# Shaping a minibinder for a Sphingobium STAS/SEC14 protein

The target is a STAS/SEC14 domain-containing protein from Sphingobium. Its site spans helices, a strand and neighbouring loops, mixing charged and nonpolar surfaces.

Target sequence: MVEIDLLSDPDGIMAIFASGQWELVDVDLLYRNLRIELSRRRAHGRPIRILFDITEALRPSEAVAARTLWQMQRTFQPSDRVAILTNDIDQKKRLRLLLESTNVAVFSSKLPSEMWLTSDIDRPY

Starting binder, 66 residues: MKKLTKEELIEAAEKHDSSKAFKGMDEKTAERFYKKGLKVLNTDEIAYYANDELITMYRIVLASEQ

Predicted structure:
Amino acid sequence: MVEIDLLSDPDGIMAIFASGQWELVDVDLLYRNLRIELSRRRAHGRPIRILFDITEALRPSEAVAARTLWQMQRTFQPSDRVAILTNDIDQKKRLRLLLESTNVAVFSSKLPSEMWLTSDIDRPY
Amino acid sequence: MKKLTKEELIEAAEKHDSSKAFKGMDEKTAERFYKKGLKVLNTDEIAYYANDELITMYRIVLASEQ
């Protein structure tokens, strides 16, 4: 189950909450809806700052993870910032390696993720 | 992972940033800057976060001082 929640500015962070077991259809539906919302924000000149909170989600299958990576690559632009929030330390390490050299960063606490999303530094680690 | 003291976190942040914002700063000013940049974190709250993420927060504070 996945929900998009557009939290009130002042920081402009889009929060996306994932829970439970993910399937391929869930990933595709999420990214279709996300691209619609990103198009609206880009039309108003707003920078894209996203917090993917996956702390309540089960670890995805390899197929679902690969589909998600593919969707991310076709959806996000280099000027976007994306933070993934997980409470699984092994997943944090693995995702950081997988997403190295990208504008996607992985955190285990909400505060540092939100600080990075709105900061002037390009690399949080 | 060992929890770092406030002083060790400042030192670690300086190693990852060419800024000298904390170097030579008196303790009162550093503490005020730290709390302002990290909102209301105290010593007990510092121990709550993973060390790598505390370093990230200090890098952000140092960069904002530029």
């Amino acid at each position: 189950m996945v929900e998009i929640d557009l939290l009130s500015d002042p920081d402009g962070i889009m929060a996306i909450f994932a829970s439970g077991q993910w399937e391929l259809v869930d990933v595709d539906l999420l990214y279709r809806n996300l691209r619609i919302e990103l198009s609206r924000r880009r039309a108003h000149g707003r920078p894209i700052r996203i917090l993917f909170d996956i702390t309540e989600a089960l670890r995805p299958s390899e197929a679902v993870a690969a589909r998600t990576l593919w969707q991310m690559q076709r959806t996000f632009q280099p000027s976007d910032r994306v933070a993934i929030l997980t409470n699984d330390i092994d997943q944090k390490k693995r995702l950081r390696l997988l997403l190295e050299s990208t504008n996607v960063a992985v955190f285990s606490s909400k505060l540092p993720s939100e600080m990075w999303l709105t900061s002037d530094i390009d690399r949080p680690y | 992972m060992k929890k770092l003291t406030k002083e060790e976190l400042i030192e670690a942040a300086e190693k990852h940033d060419s800024s000298k914002a904390f170097k030579g700063m008196d303790e009162k000013t550093a503490e005020r800057f730290y709390k302002k940049g990290l909102k209301v974190l105290n010593t007990d709250e510092i121990a709550y976060y993973a060390n790598d993420e505390l370093i990230t927060m200090y890098r952000i504070v140092l960069a904002s001082e530029q």

Every structure and binding outcome here is computed; none comes from measurement.

The binder initially meets the site mainly through helix 4, which faces the target's basic K92 and R96 and residues between F107 and P124. Each step changes the working design, meaning the best binder so far.

## Step 1: E53I

Problem: Binder E53, in helix 4, forms salt bridges with target K92 and R96, hydrogen-bonds to the backbones and side chains of S108 and S109, and rests against F107, S108 and P112. What does E53I do to predicted affinity?

Solution: It lowers it sharply, and the binder cannot be placed reliably. Isoleucine's side chain has no charge and accepts no hydrogen bonds, so it probably leaves this polar patch unsatisfied. The starting binder remains the working design.

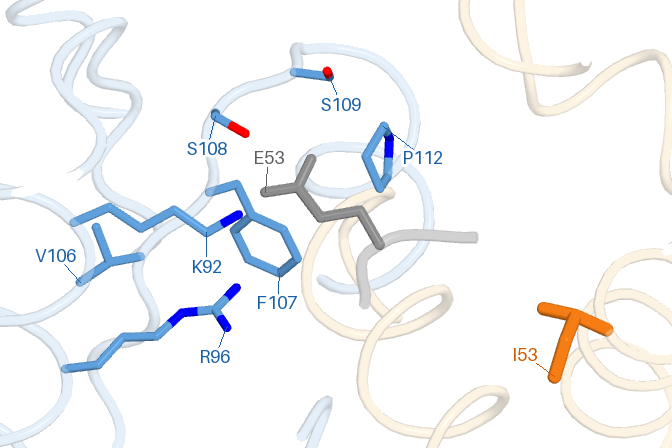
E53I is overlaid on the earlier pose near target K92, R96, S108 and S109, with the old side chain gray, the new one orange and target residues blue. Dashes in these pictures mark polar contacts in a single prediction; only those that persist from model to model count as bonds in the text.

## Step 2: L38V and E53Y

Problem: Binder L38, in helix 2, has no consistent target contact, while E53 pairs with target K92 and R96. Is L38V with E53Y neutral for binding?

Solution: No, the pair is predicted to be very detrimental, with no dependable binding arrangement. A bulky, uncharged tyrosine plausibly disrupts the glutamate's network, although the two changes cannot be judged separately. Neither is kept.

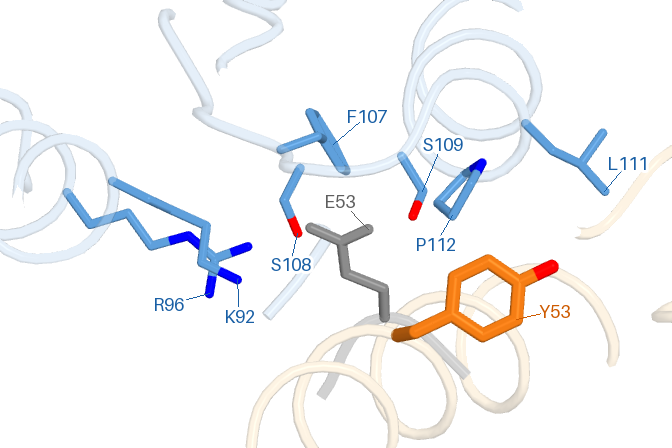
E53Y is shown beside target K92, R96, F107 and S109.

## Step 3: L41V

Problem: Binder L41, in helix 2, only grazes target L111. Were the binder to carry L41V, how would it fare against the working design?

Solution: It is expected to fare worse, and its placement becomes uncertain. So faint a contact hardly explains the loss; valine may support the helix or the binder's core less well. L41 stays.

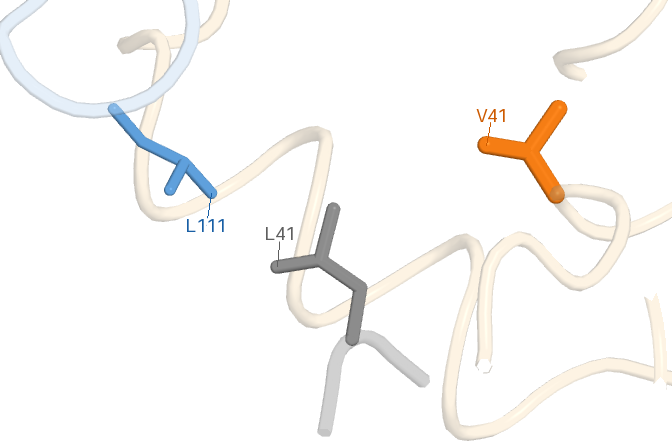
L41V is overlaid on the earlier pose beside target L111.

## Step 4: G37M and M57L

Problem: Binder G37, in helix 2, makes no lasting target contact. M57, in helix 4, lies against target L111, P112 and M115. Rate G37M with M57L: helps, hurts, or neutral?

Solution: The pair hurts predicted binding and yields no clear pose. Branched leucine may fit this nonpolar patch less well than flexible methionine, or a new side chain at 37 may cause crowding. Both changes are dropped.

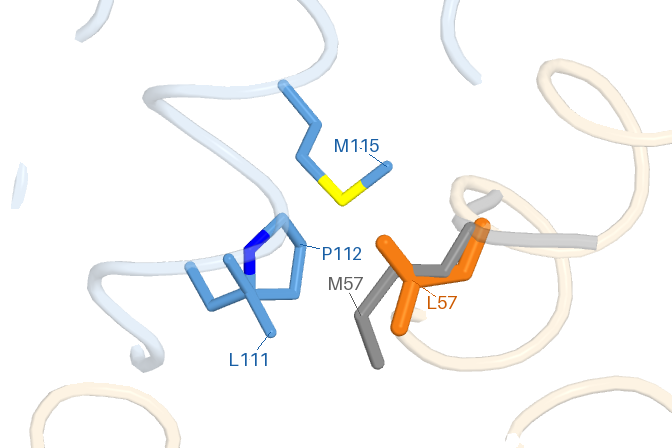
M57L is shown with target L111, P112 and M115.

## Step 5: G37I and E53M

Problem: Binder G37 has no regular target partner, whereas E53 bonds to target K92, R96, S108 and S109. What do G37I and E53M together do to affinity?

Solution: They lower modelled affinity greatly, leaving the complex unresolved, and are discarded. Methionine offers glutamate's reach without its charge, a likely problem here, though G37I may also contribute.

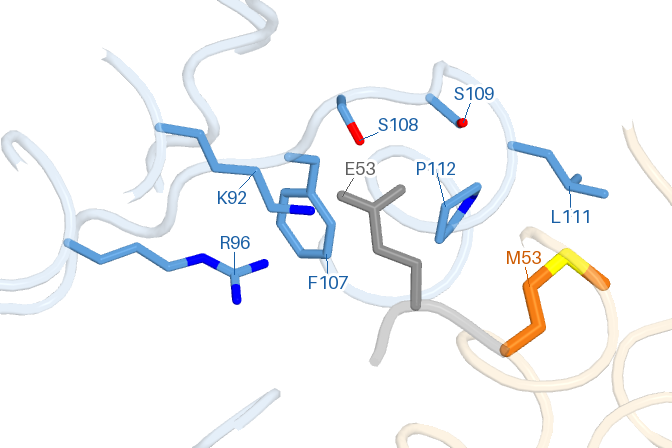
E53M is overlaid on the earlier pose near target K92, R96, S108 and S109.

## Step 6: I60S

Problem: Binder I60, in helix 4, nestles against target M115, W116, S119 and I121. Is I60S a neutral change?

Solution: No, it is predicted to be detrimental, and no trustworthy pose emerges. Serine is probably too small and polar to cover this largely hydrophobic surface. The working design stands.

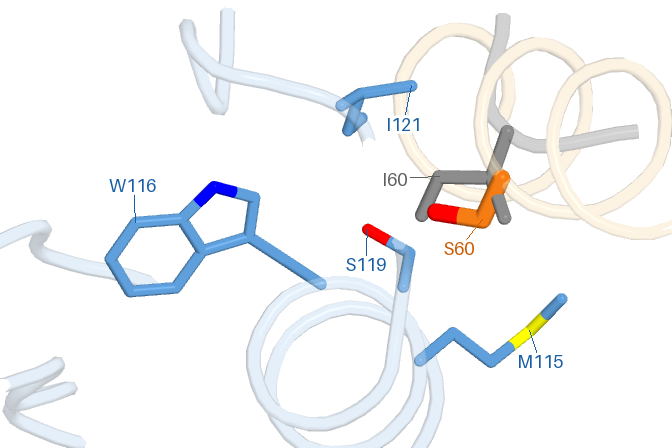
I60S is shown with target M115, W116, S119 and I121.

## Step 7: I60N

Problem: The same isoleucine covers the patch around target M115 and W116. Were the binder to carry I60N, how would it compare with the working design?

Solution: It is predicted to do far worse, with no settled placement, and is set aside. Asparagine is nearer isoleucine in size, but burying its amide without hydrogen-bond partners would be costly. Bulk alone seems insufficient.

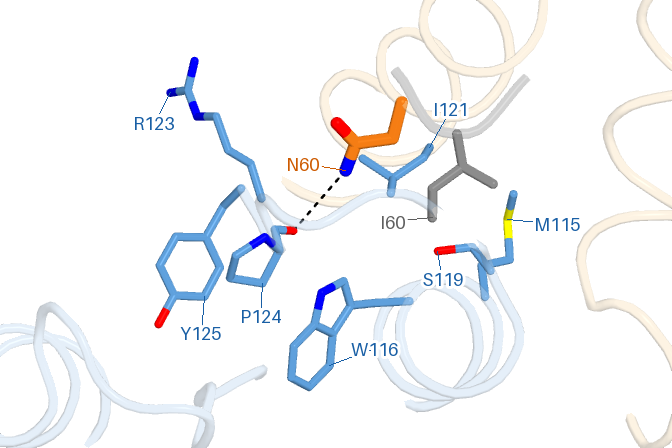
I60N is shown near target M115, W116, I121 and P124.

## Step 8: M57Y

Problem: Binder M57 fits against target L111, P112 and M115. Does M57Y help, hurt, or make no difference?

Solution: It hurts computed binding badly, and the binder's position becomes unclear. A rigid ring with a hydroxyl probably cannot follow the contour that methionine does. M57 stays.

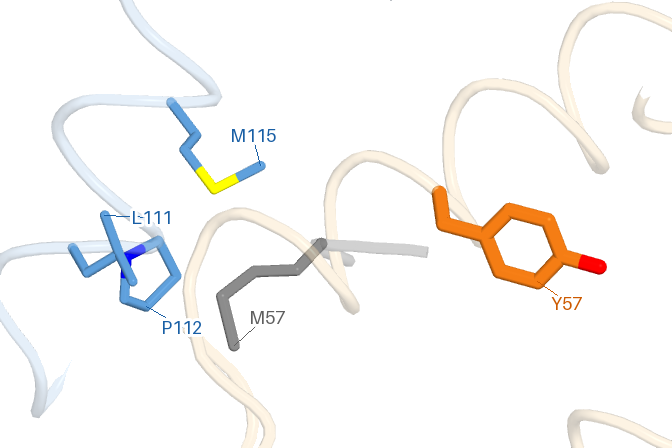
M57Y is overlaid on the earlier pose beside target L111, P112 and M115.

## Step 9: E53D and R59Q

Problem: Binder E53 engages target K92, R96, S108 and S109, while R59, also in helix 4, hydrogen-bonds to the backbone of target P124. What do E53D and R59Q do to affinity?

Solution: They lower predicted affinity and give no reliable complex. Aspartate retains the charge but may fall short of its partners, and glutamine may lose the backbone bond. The retained charge could explain why this loss is milder than in earlier steps involving E53. Neither change is kept.

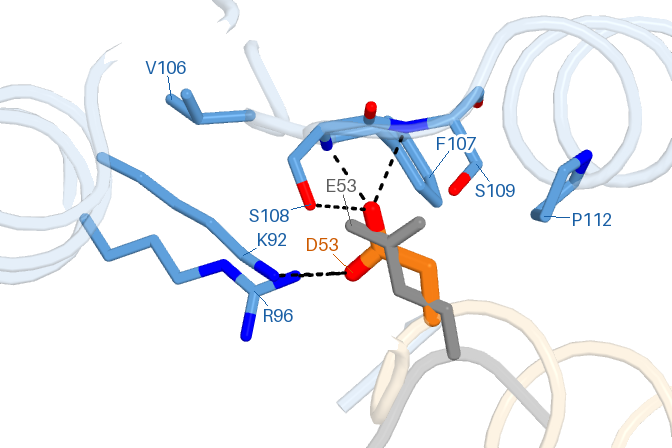
E53D is shown with target K92, R96, S108 and S109.

## Step 10: Y49S

Problem: Binder Y49, in a loop, leans on target S109, L111 and P112. Is Y49S neutral as far as binding goes?

Solution: No, it is modelled as detrimental, with an uncertain pose. Serine keeps a hydroxyl but lacks the ring, suggesting that tyrosine's broad packing surface matters. Y49 stays.

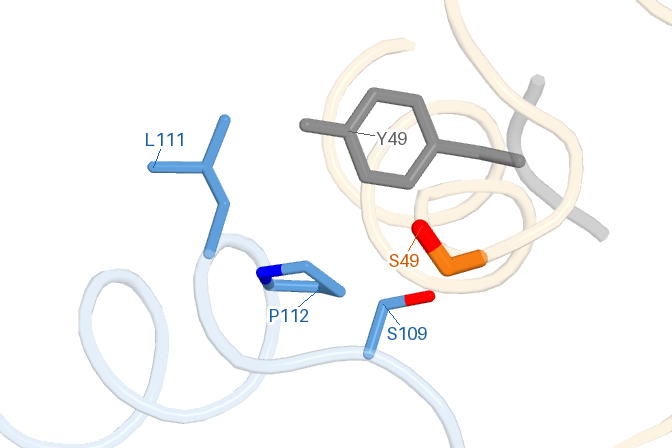
Y49S is overlaid on the earlier pose near target S109, L111 and P112.

## Step 11: V40I

Problem: Binder V40, in helix 2, has no persistent contact with the target. Were the binder to carry V40I, how would it fare?

Solution: It is predicted to fare far better, and V40I enters the working design. I40 only brushes target L111, but the pose shifts. Binder S19 gains a backbone-to-backbone hydrogen bond with target D122, binder F22 meets target S79 and R81, and binder Y49 leaves target L111. The contact at 40 is too slight to explain the gain; the extra carbon may adjust how the binder's helices pack.

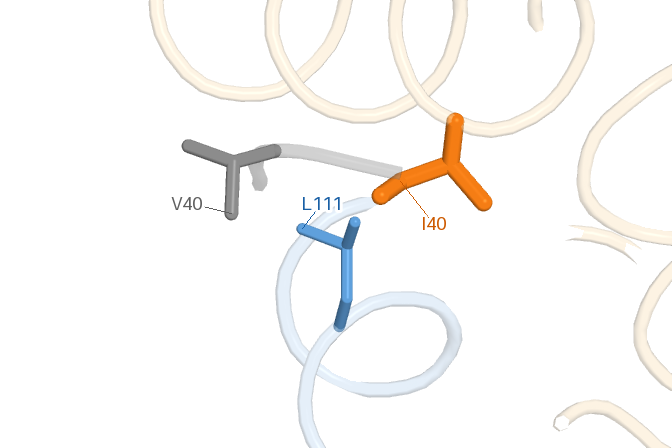
V40I is shown beside target L111, with the old binder overlaid on the new pose.

## Step 12: E53F

Problem: Binder E53 still bonds to target K92, R96, S108 and S109, alongside F107 and P112. Rate E53F: helps, hurts, or neutral?

Solution: It hurts predicted binding severely, leaves no credible pose and is rejected. Any packing the ring could offer apparently cannot replace the carboxylate's salt bridges and hydrogen bonds.

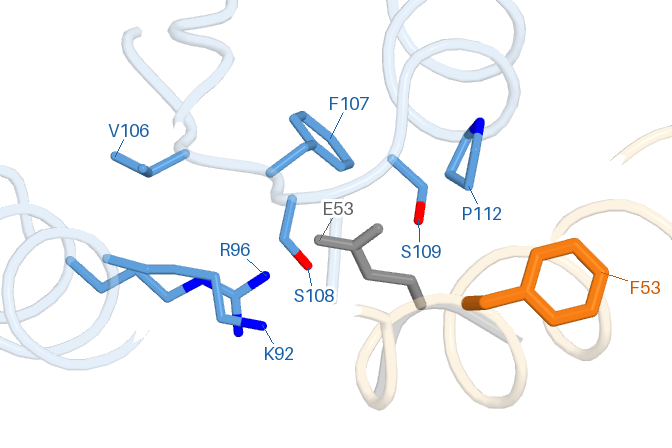
E53F is shown with target K92, R96, F107 and P112.

## Step 13: G24N and T56F

Problem: Binder G24, in a loop, skims target R49, T118, S119 and D120. Binder T56, in helix 4, touches target P124 and hydrogen-bonds to its backbone. What do G24N and T56F do to affinity?

Solution: They raise predicted affinity, and both join the working design. N24 lies against target D120, hydrogen-bonding to it through backbone and side chain. F56 gives up threonine's hydrogen bond but contacts target M115, W116, I121 and P124.

Binder A21 gains a backbone-to-backbone bond with target D120 and contact with I121, and binder M25 meets target S119. The contacts that binder S19 and F22 gained in step 11 disappear. The ring plausibly fills a hydrophobic hollow while the loop settles, but neither change is tested alone.

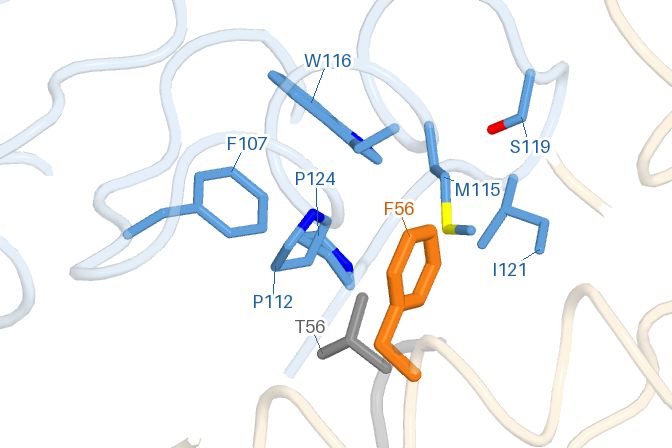
T56F is shown among target M115, W116, I121 and P124.

## Step 14: K23I

Problem: Binder K23, in the same loop as N24, hydrogen-bonds through its backbone to target D120. Is K23I a neutral change?

Solution: No, it is predicted to be highly detrimental, with no well-defined pose. The contact alone does not explain this, since isoleucine has the same backbone groups. Its branching may distort the loop, or lysine's charge may help near the acidic D120. K23 stays.

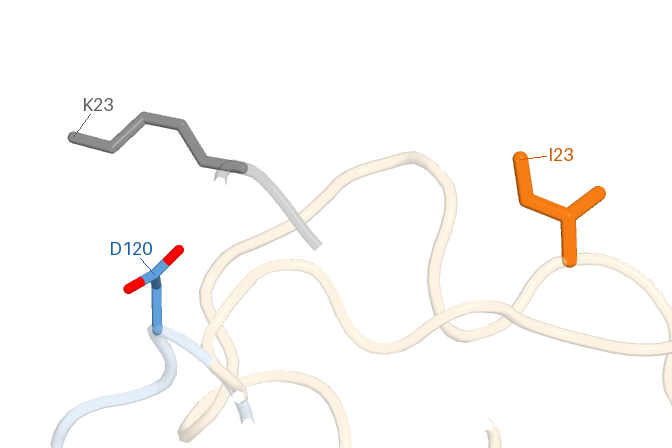
K23I is overlaid on the earlier pose beside target D120.

## Step 15: E53M

Problem: Binder E53 now forms a salt bridge with target K92, keeps its bonds to S108 and S109, and still touches F107 and P112. Were the binder to carry E53M alone, how would it fare?

Solution: It is expected to fare far worse and cannot be positioned with confidence. Unlike step 5, this isolates the methionine, supporting the inference that this position needs glutamate's polar bonds. E53 stays.

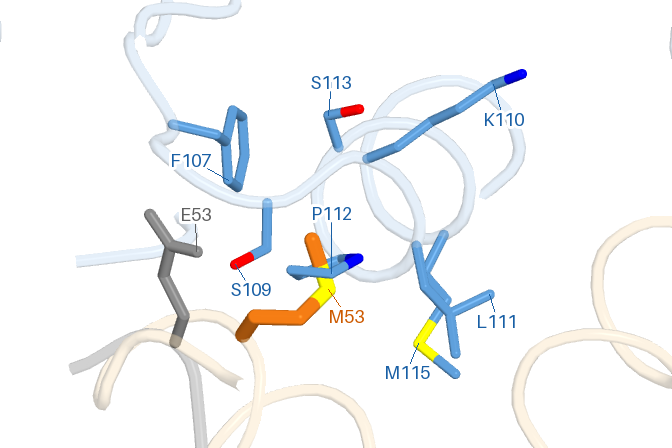
E53M is overlaid on the earlier pose near target F107, S109, L111 and P112.

## Step 16: N24A and F33Y

Problem: Binder N24 touches and hydrogen-bonds to target D120. Binder F33, in helix 2, presses against target L111, E114, M115 and T118. Rate N24A with F33Y: helps, hurts, or neutral?

Solution: The pair hurts modelled binding greatly, gives no dependable arrangement and is dropped. Alanine loses the amide and may suit the loop's shape poorly, while tyrosine may force a hydroxyl into a snug contact. Either could be responsible.

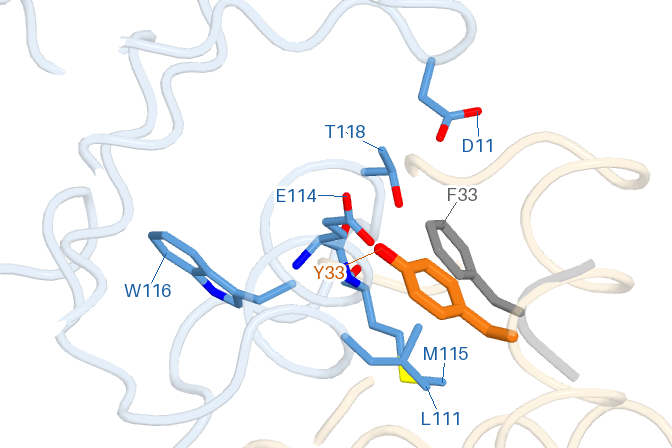
F33Y is overlaid on the earlier pose near target L111, E114, M115 and T118.

## Step 17: I60Y

Problem: In the working design, binder I60 now rests only on target M115. What does I60Y do to affinity?

Solution: It raises predicted affinity and is kept. Y60 contacts target M115 and S119. Elsewhere, binder T29 meets target D11 and T118, while binder N24 loses its side-chain bond and packing with target D120. Unlike serine or asparagine, tyrosine supplies a broad nonpolar face, which probably suits M115, although those earlier changes were made in a different background.

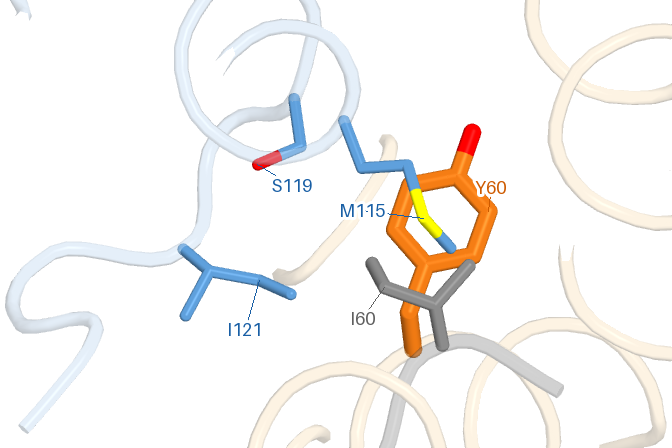
I60Y is shown with target M115, S119 and I121.

## The resulting design

The best design carries G24N, V40I, T56F and I60Y. It is predicted to bind far better than the starting binder, and its interface is modelled with confidence.

Final sequence: MKKLTKEELIEAAEKHDSSKAFKNMDEKTAERFYKKGLKILNTDEIAYYANDELIFMYRYVLASEQ

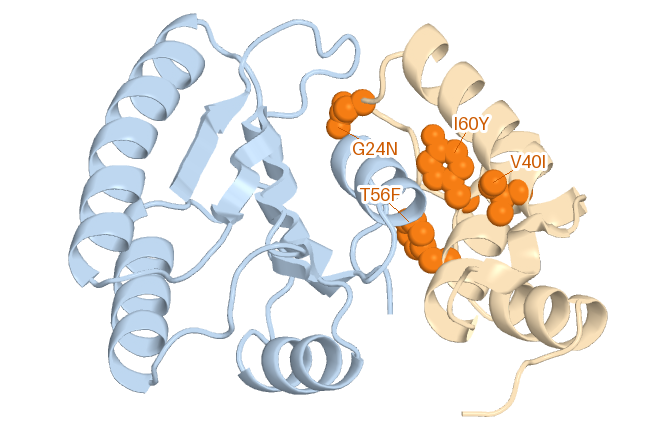
The whole complex shows the target in pale blue, the binder in pale orange, and side chains that differ from the start as orange spheres.

## What this target wants

The predictions favor acidic side chains facing target K92 and R96, supplied by binder D52 and E53. Glutamate at 53 also reaches target S108 and S109, and every variant replacing it loses ground. D52 is never varied.

Across target L111, P112, M115, W116 and I121, they favor substantial nonpolar surfaces: aromatic rings at binder positions 33, 49, 56 and 60, with flexible methionine at 57. Binder I40 and L41 are preferred despite little direct contact, perhaps because they support the fold.

At the edges, the favored model has binder A21, K23 and N24 offering backbone hydrogen bonds to target D120, binder R32 pairing with target D11, and binder R59 bonding to the backbone of target R123.

The predictions argue against uncharged replacements at 53, small polar residues at 49 or 60, tyrosine at 57, valine at 41 and isoleucine at 23. The preferences for binder N24, F33, F56 and R59 are less certain, because they rest on paired changes.